Q: The target is the S-adenosylmethionine decarboxylase proenzyme of an unclassified Fusobacterium, possibly just one domain of it. Its sequence is: MEYEFCGTHLIAEGYFLNYDDLNNINLFLELLNKGIHKANVTNCGTLIKKFEPTGITIVILLSESHISIHTYPEKQALFLDIFTCGAKNPKIIFNEIKNYFSKKEKKGAKFDIKIFKRGKKN

The binder is a nanobody, numbered sequentially rather than by an antibody scheme. It starts as: EVQLVESGGGLVQAGESLRLSCAASGSTFTFYMMGWYRQPPGKQREGVAAIYADVYIEYAESVKGRFAISKANAKNTVYLQMNSLRPEDTAVYYCKVGDSVGKYWGQGTQVTVSS

Predicted structure:
């Protein structure tokens, strides 16, 4: 098969995010699956853990790689990892999260991202 | 293009059971969410039960222990088993499903529980 050993890894930190949204499983599944569709990748499976007293972890297996998100409502923050293989663009998925929280928080939400190219592109 | 076919509503006496079903078709994507909402007379629509990603289930506090949601993956069908029904459960019940492109509502089915 023709999967090349290369991909794009986006890691992100979000700050000043709404507490109730950070505990909302449906919100994150909606945003992530919309981004997955727009990025033309395939959701192969999802694991979800809701923590006491607050916080969510969601891990999504993609046919091309993976997504993970960990929320910290008590810190108004989250971590997000998106790895996509080949030419797929993880920023499309990230933008669903960023755009939602930027609208919701008006002028408060901040995201720090780093993007790494991994493997060899011949 | 997503189509929802609901069934199972009706008139029952308090303490009896009903089972609602909702078959979803027309999507080329897996539904990430399937669930039930209800609208009691004179009130706003409220959530009852939902399955997310086939692994995470939520219930409204008022129905815990009495209602059970389940899914038949091969047919994209979600069920709501409603046991020990009370007059306060009287409502129009709506199926809701979500895929990667949209959210879709059923037409609603009336459940009436008499004392």
């Amino acid at each position: 098969m023709e999967y090349e050993f290369c991909g794009t890894h986006l890691i992100a930190e979000g700050y000043f995010l709404n507490y109730d949204d950070l505990n909302n499983i449906n919100l994150f599944l909606e945003l992530l699956n919309k981004g997955i569709h727009k990025a033309n990748v395939t959701n192969c499976g999802t694991l979800i853990k809701k923590f006491e007293p607050t916080g969510i972890t969601i891990v999504i297996l993609l046919s091309e790689s993976h997504i993970s998100i960990h929320t910290y409502p008590e810190k108004q923050a989250l971590f997000l990892d998106i790895f996509t293989c080949g030419a797929k663009n993880p920023k499309i998925i990230f933008n669903e999260i960023k755009n939602y929280f930027s609208k919701k928080e008006k002028k408060g939400a901040k995201f720090d991202i780093k993007i790494f190219k991994r493997g060899k592109k011949n | 293009e997503v189509q929802l076919v609901e069934s199972g509503g009706g008139l029952v006496q308090a303490g009896e059971s009903l089972r609602l079903s909702c078959a979803a078709s027309g999507s080329t994507f897996t539904f990430y969410m399937m669930g039930w909402y209800r609208q009691p007379p004179g009130k706003q629509r409220e959530g009852v039960a939902a399955i997310y990603a086939d692994v995470y289930i939520e219930y409204a506090e008022s129905v815990k222990g009495r209602f059970a949601i389940s899914k038949a993956n091969a047919k994209n069908t979600v069920y709501l088993q409603m046991n020990s029904l009370r007059p306060e459960d009287t409502a129009v019940y709506y199926c809701k499903v979500g895929d990667s492109v949209g959210k879709y509502w059923g037409q609603g089915t009336q459940v009436t529980v008499s004392s």

Which part of the target is involved?

A: The site combines a helical surface (Ile25, Asn26, Leu29, Glu30, Asn33, Lys34 and His37), the loop residue Asn43, and a strand carrying Gly45, Thr46, Leu47, Ile48 and Lys50. All structures and binding effects here come from prediction, not laboratory measurement. Each design is compared with the incumbent, the best one so far.

Q: The starting nanobody has no reliable pose, so Ser100 in its CDR3 has no known partners. What happens to binding with Ser100→His?

A: It likely goes down. The pose remains uncertain with the larger imidazole ring, so contacts cannot explain the drop.

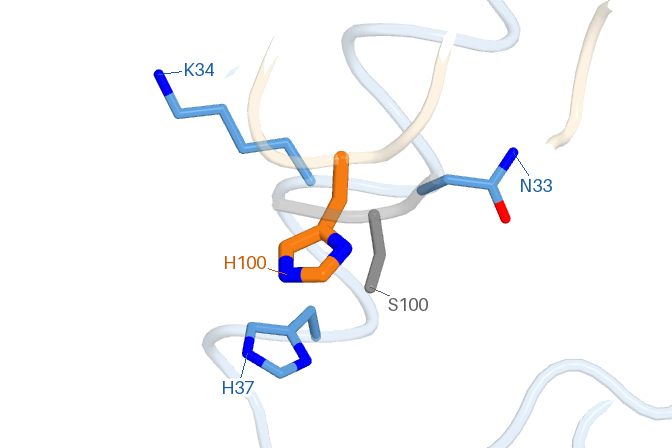
Ser100→His near target Asn33, Lys34 and His37, with the old side chain gray, the new one orange and target residues blue. In every panel, a dashed line is a polar contact in that particular model; the text goes by what most predictions agree on, which may be fewer bonds.

Q: Tyr56 in CDR2 likewise has no established contacts. Tell me if Tyr56→Arg compromises binding.

A: Yes, predicted binding is compromised. An aromatic ring gives way to a flexible, positively charged chain, but with neither design placed reliably, the cause is unclear.

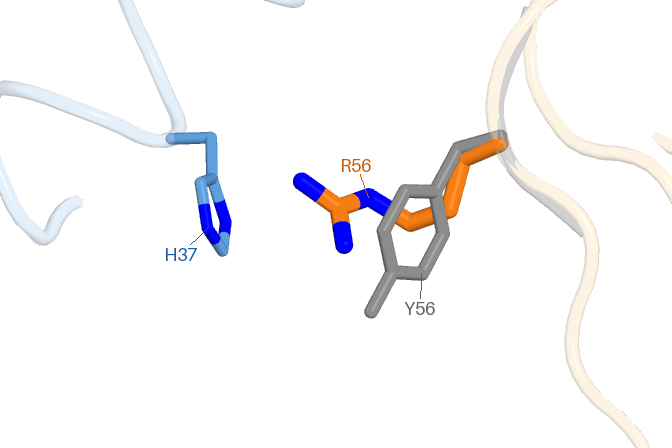
Tyr56→Arg near target His37, with the old binder laid onto the new pose.

Q: Gly98 in CDR3 has no assignable partners either. Choose one label for Gly98→Ala: beneficial, detrimental, or neutral.

A: Beneficial, in the prediction, and this becomes the incumbent. The nanobody now takes a credible pose, although Ala98 makes no consistent contact with the target. Alanine allows fewer backbone conformations than glycine, so it may help indirectly by steadying CDR3.

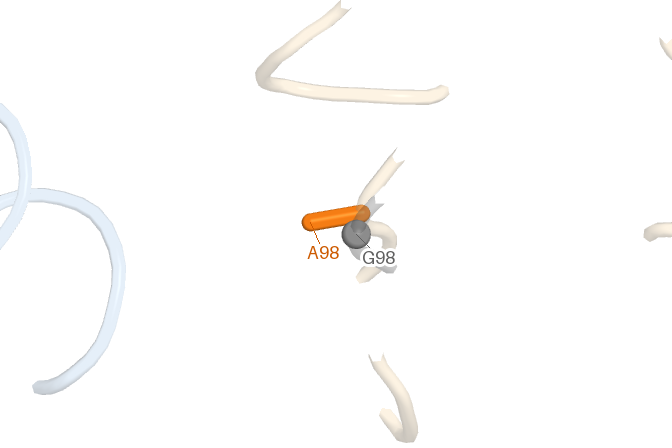
Gly98→Ala, with no target residue close enough to be drawn.

Q: In that pose, binder Tyr56 rests against target Ile25, Ile48 and Lys50. Would Tyr56→Val make the binder better?

A: Probably not; it looks worse, and the pose becomes uncertain again. Valine is hydrophobic but presumably too short to span helix and strand as the ring does.

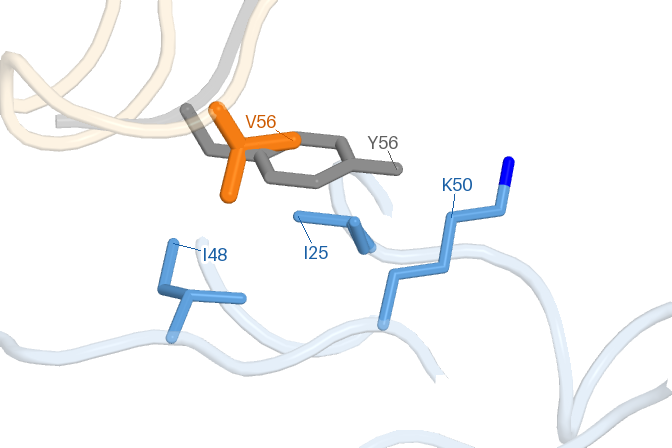
Tyr56→Val beside target Ile25, Ile48 and Lys50.

Q: Tyr52 in CDR2 lies against Ile25, Asn26 and Leu29 on the target helix. How does binding respond to Tyr52→Leu?

A: It likely goes up, so Leu52 joins Ala98 in the incumbent. Leucine keeps the contacts with Ile25 and Asn26, while the neighboring binder residue Ala53 takes up contact with Leu29. The smaller side chain may let the loop settle more comfortably against the helix.

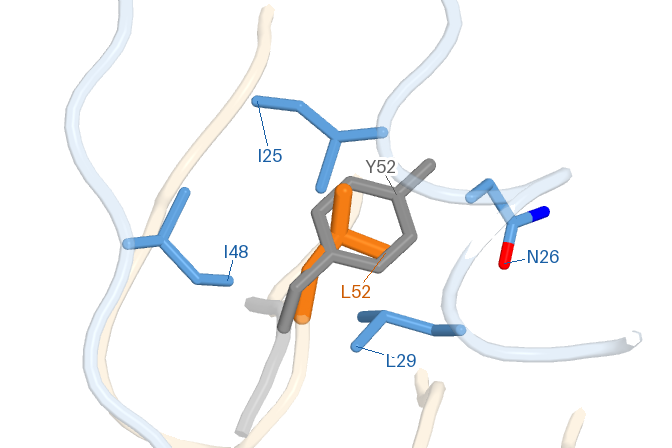
Tyr52→Leu among target Ile25, Asn26, Leu29 and Ile48.

Q: Lys103 in CDR3 forms a salt bridge with target Glu30. Does Lys103→Tyr compromise binding?

A: Yes, the prediction is for weaker binding. Tyrosine touches Glu30 and hydrogen-bonds to it, but the charge pairing is gone, as is binder Ala53's contact with target Leu29. A neutral hydroxyl seems a poorer partner for this carboxylate than a positive charge.

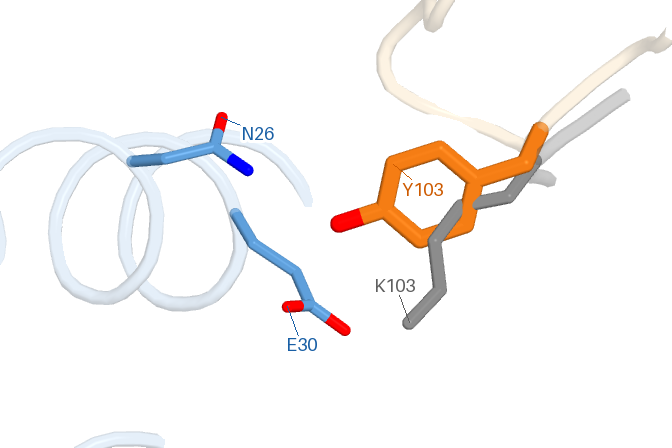
Lys103→Tyr beside target Asn26 and Glu30.

Q: Binder Ser100 now sits against target Asn33 and His37. Is Ser100→Tyr beneficial, detrimental, or neutral?

A: It is predicted to be severely detrimental, and no dependable pose remains. Serine may occupy a tight spot against the helix, with too little room for an aromatic ring.

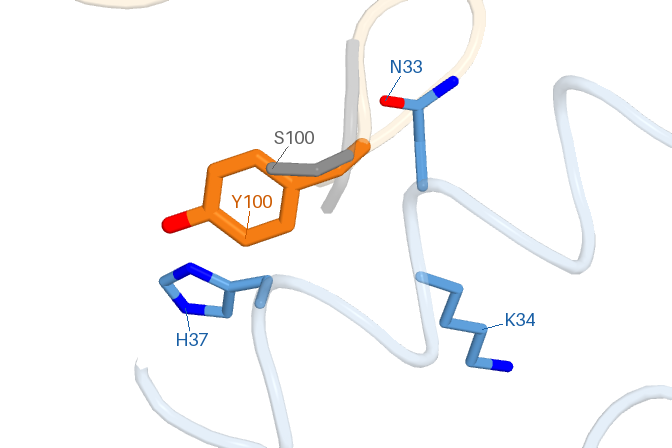
Ser100→Tyr near target Asn33, Lys34 and His37.

Q: Tyr32 in CDR1 covers target Leu29, Glu30 and Asn33. Would Tyr32→Ile improve the binder?

A: Probably not; it looks far worse, and the nanobody can no longer be placed with confidence. Tyrosine's broad ring and polar tip plausibly suit this mixed hydrophobic and polar surface in a way that compact isoleucine cannot.

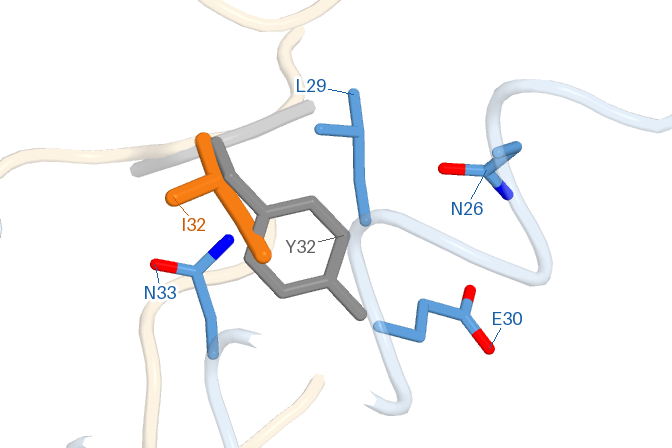
Tyr32→Ile facing target Asn26, Leu29, Glu30 and Asn33.

Q: Binder Leu52 touches target Ile25 and Asn26. What happens to binding in the Leu52→Ile variant?

A: It likely falls sharply, and the pose becomes unreliable. The two residues are isomers, which points to shape. Isoleucine branches at the beta carbon, next to the backbone, where it may crowd the loop or meet the helix badly.

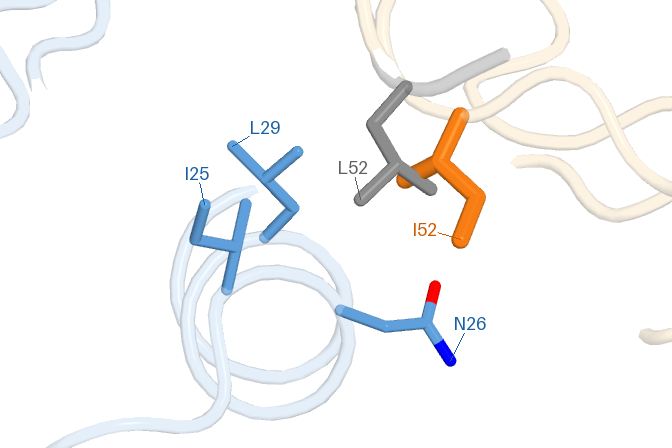
Leu52→Ile beside target Ile25, Asn26 and Leu29.

Q: Ala53 in CDR2 contacts target Leu29 and Thr46. Tell me if Ala53→Gly compromises binding.

A: It doesn't; it strengthens predicted binding, and the incumbent now carries Gly53 with Leu52 and Ala98. Glycine only grazes target Leu29, Thr46 and Ile48, and binder Val55 loses its contact with Ile48. However, binder Asp54 gains a contact with target Gly45 and a backbone-to-backbone hydrogen bond with Thr46, while binder Thr30 hydrogen-bonds to the backbone of target Asn43. Removing the methyl group probably gives CDR2 the room or flexibility to pair with the strand.

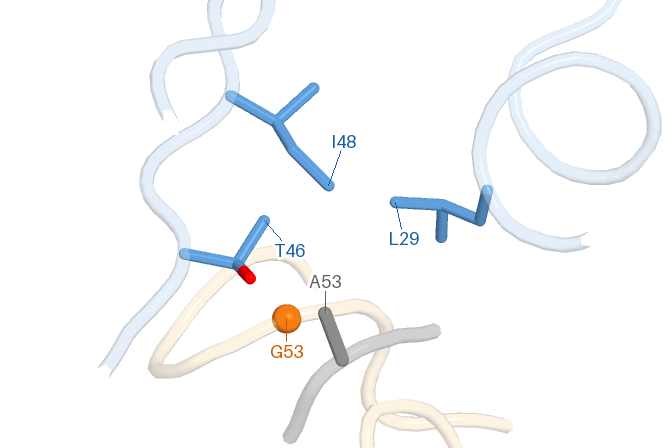
Ala53→Gly near target Leu29, Thr46 and Ile48.

Q: Given that light contact with target Leu29, Thr46 and Ile48, which label fits Gly53→Leu: beneficial, detrimental, or neutral?

A: Detrimental, by a large predicted margin, with no trustworthy pose left. Despite the hydrophobic neighbors, a bulky side chain here probably holds the loop away from the strand.

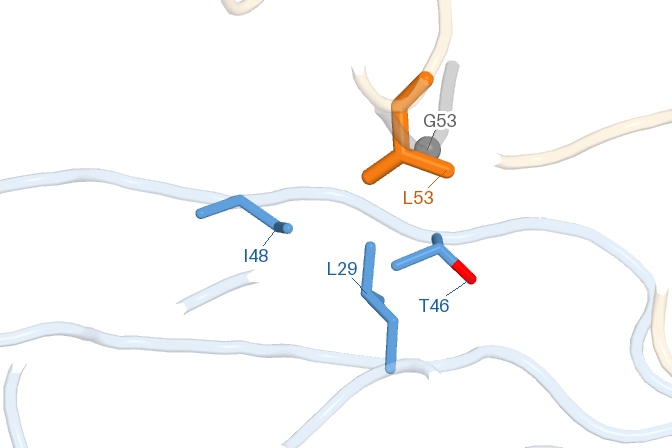
Gly53→Leu near target Leu29, Thr46 and Ile48.

Q: Binder Asp54 lies against target Gly45 and Thr46, and hydrogen-bonds to the Thr46 backbone through both its backbone and its side chain. Would Asp54→Arg make the binder better?

A: Probably not; it looks worse. Arginine keeps the backbone pairing and touches target Leu47, but loses the side-chain hydrogen bond and the packing against Gly45 and Thr46. A short hydrogen-bond acceptor seems to fit this strand better than a long donor.

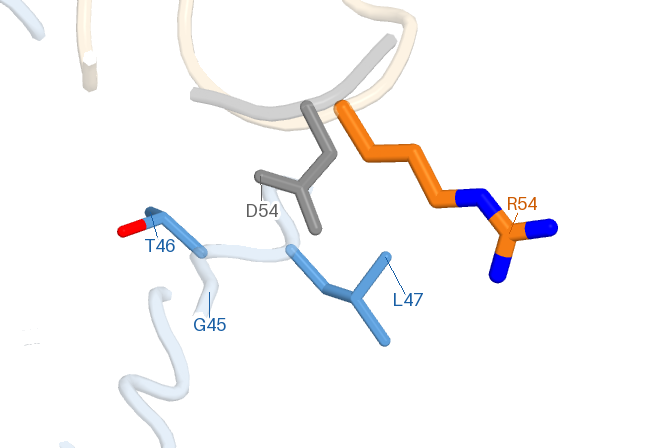
Asp54→Arg along target Gly45, Thr46 and Leu47.

Q: Binder Ser100 still meets target Asn33 and His37. What does Ser100→Asp do to binding?

A: It likely stays put, and the incumbent keeps serine. Aspartate retains both contacts and adds a hydrogen bond to His37. The cost of pulling a charged group partly out of water may offset that bond.

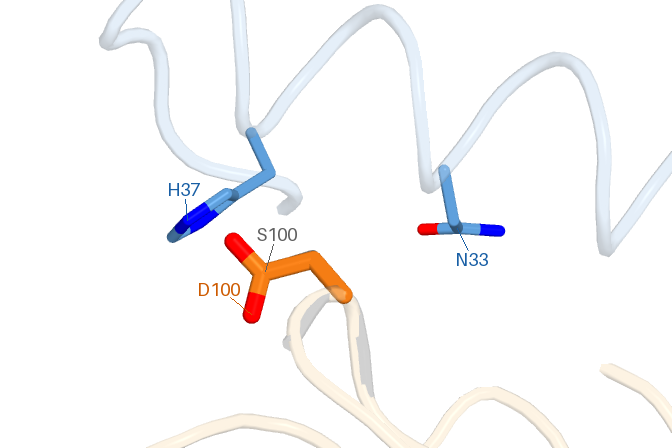
Ser100→Asp beside target Asn33 and His37.

Q: At that same contact with target Asn33 and His37, tell me if Ser100→Val compromises binding.

A: Yes, predicted binding is badly compromised. Valine still touches both residues, but binder Val101 loses its contact with His37, and binder Thr30 loses its hydrogen bond to target Asn43. A branched, nonpolar group may shift the nanobody. Taken with histidine, tyrosine and aspartate, this suggests the position needs to be both small and polar.

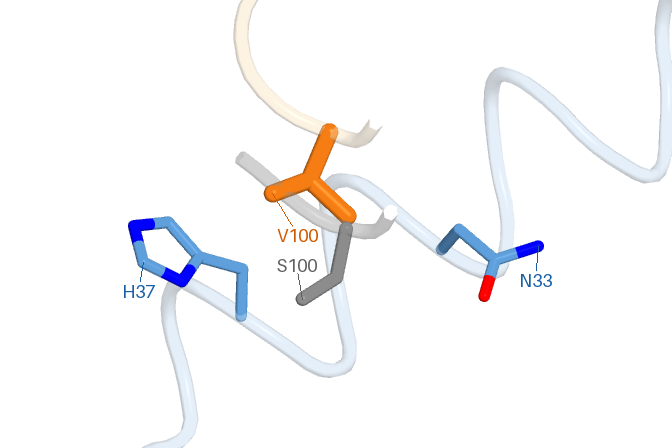
Ser100→Val beside target Asn33 and His37.

Q: Binder Leu52 remains against target Ile25 and Asn26, now with Gly53 next to it. Choose a label for the reversion Leu52→Tyr: beneficial, detrimental, or neutral.

A: Detrimental, as modelled. Tyrosine keeps both partners and reaches target Leu29 again, yet leucine comes out ahead whether its neighbor is alanine or glycine. The extra contact apparently does not make up for the ring's bulk.

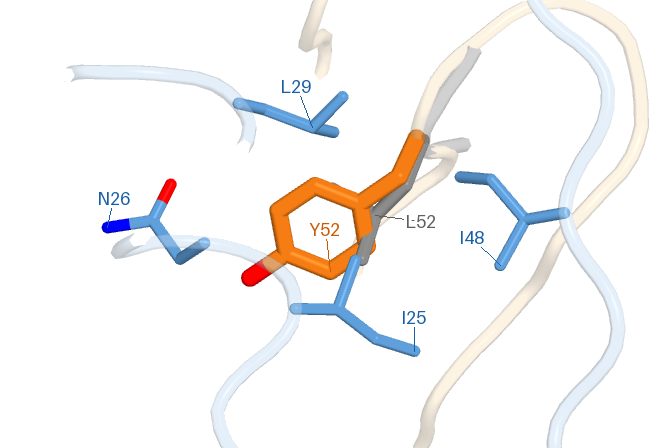
Leu52→Tyr among target Ile25, Asn26, Leu29 and Ile48.

Q: Binder Tyr56 continues to span target Ile25, Ile48 and Lys50. Would Tyr56→Asn give a better binder?

A: Probably not; it looks far worse. Asparagine touches only Ile48. Two isoleucines and the hydrocarbon stem of a lysine seem to call for a broad aromatic surface, which neither asparagine, valine nor arginine supplies.

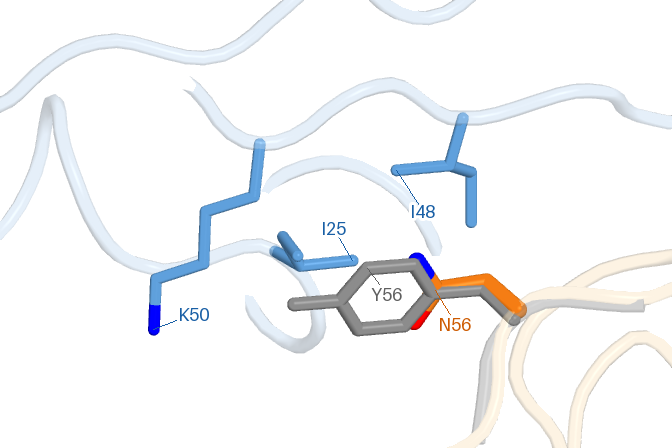
Tyr56→Asn beside target Ile25, Ile48 and Lys50.

Q: Back at binder Leu52 and its contacts with target Ile25 and Asn26, what happens to binding with Leu52→Val?

A: It likely drops steeply, leaving no convincing pose. Valine is shorter than leucine and beta-branched like isoleucine, which supports the idea that branching next to the backbone fits poorly here.

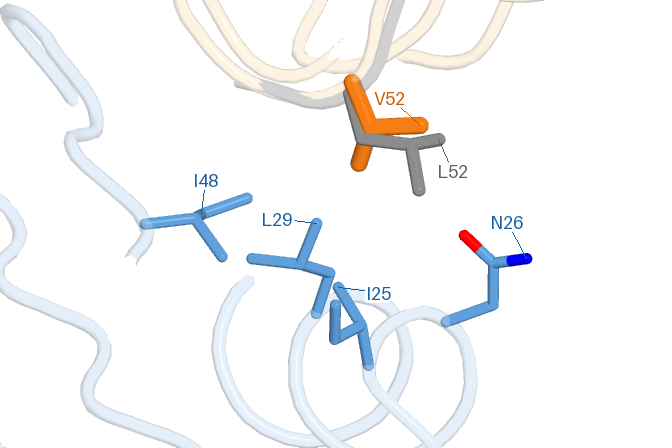
Leu52→Val near target Ile25, Asn26, Leu29 and Ile48.

Q: Val55 in CDR2 only brushes target Leu47. Does Val55→Ile compromise binding?

A: No, predicted binding is intact and about the same, so the incumbent keeps valine. The longer isoleucine rests more fully against Leu47, but that contact may be too peripheral to matter.

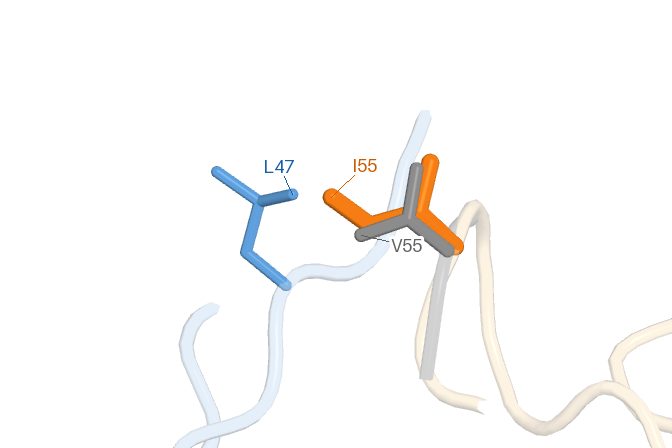
Val55→Ile beside target Leu47.

Q: Which design is best overall?

A: The one combining Gly98→Ala, Tyr52→Leu and Ala53→Gly. It is predicted to bind far better than the start, although confidence in its interface is only moderate. Its sequence is: EVQLVESGGGLVQAGESLRLSCAASGSTFTFYMMGWYRQPPGKQREGVAAILGDVYIEYAESVKGRFAISKANAKNTVYLQMNSLRPEDTAVYYCKVADSVGKYWGQGTQVTVSS

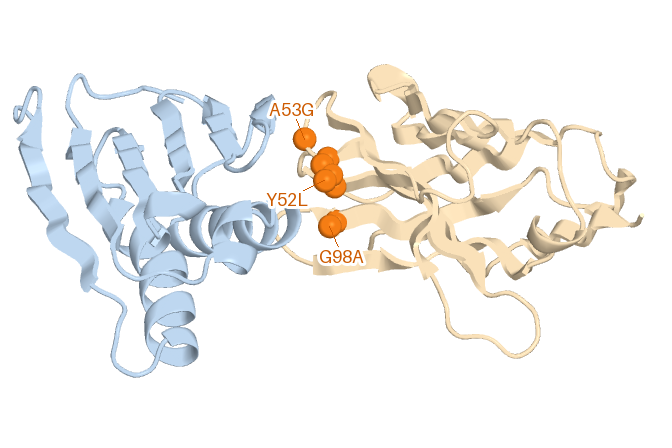
The whole final complex, with the target pale blue, the binder pale orange and the side chains that differ from the start as orange spheres.

Q: What does this target want from a binder?

A: The predictions favor a binder that engages helix and strand together. Along the helix, they favor an aromatic Tyr32 over target Leu29, Glu30 and Asn33, and a positive Lys103 paired with Glu30. Binder position 100 does best with a small polar residue, serine or aspartate, against target Asn33 and His37, with binder Val101 also touching His37. Ala98 appears to support this loop indirectly.

In CDR2, they favor Leu52 against target Ile25 and Asn26, and the ring of Tyr56 across target Ile25, Ile48 and Lys50. Between them, Gly53 seems to let Asp54 pair with the backbone of target Thr46, and it comes with a hydrogen bond from binder Thr30 to the backbone of target Asn43. Position 55 accepts valine or isoleucine.

They disfavor beta-branched residues or tyrosine at binder position 52, bulk at 53, arginine at 54, and large or nonpolar residues at 100, along with giving up the rings at 32 and 56 or the charge at 103. Added contacts alone do not ensure better predicted binding here; what seems to count is a side chain that fits while letting its neighbors reach the target.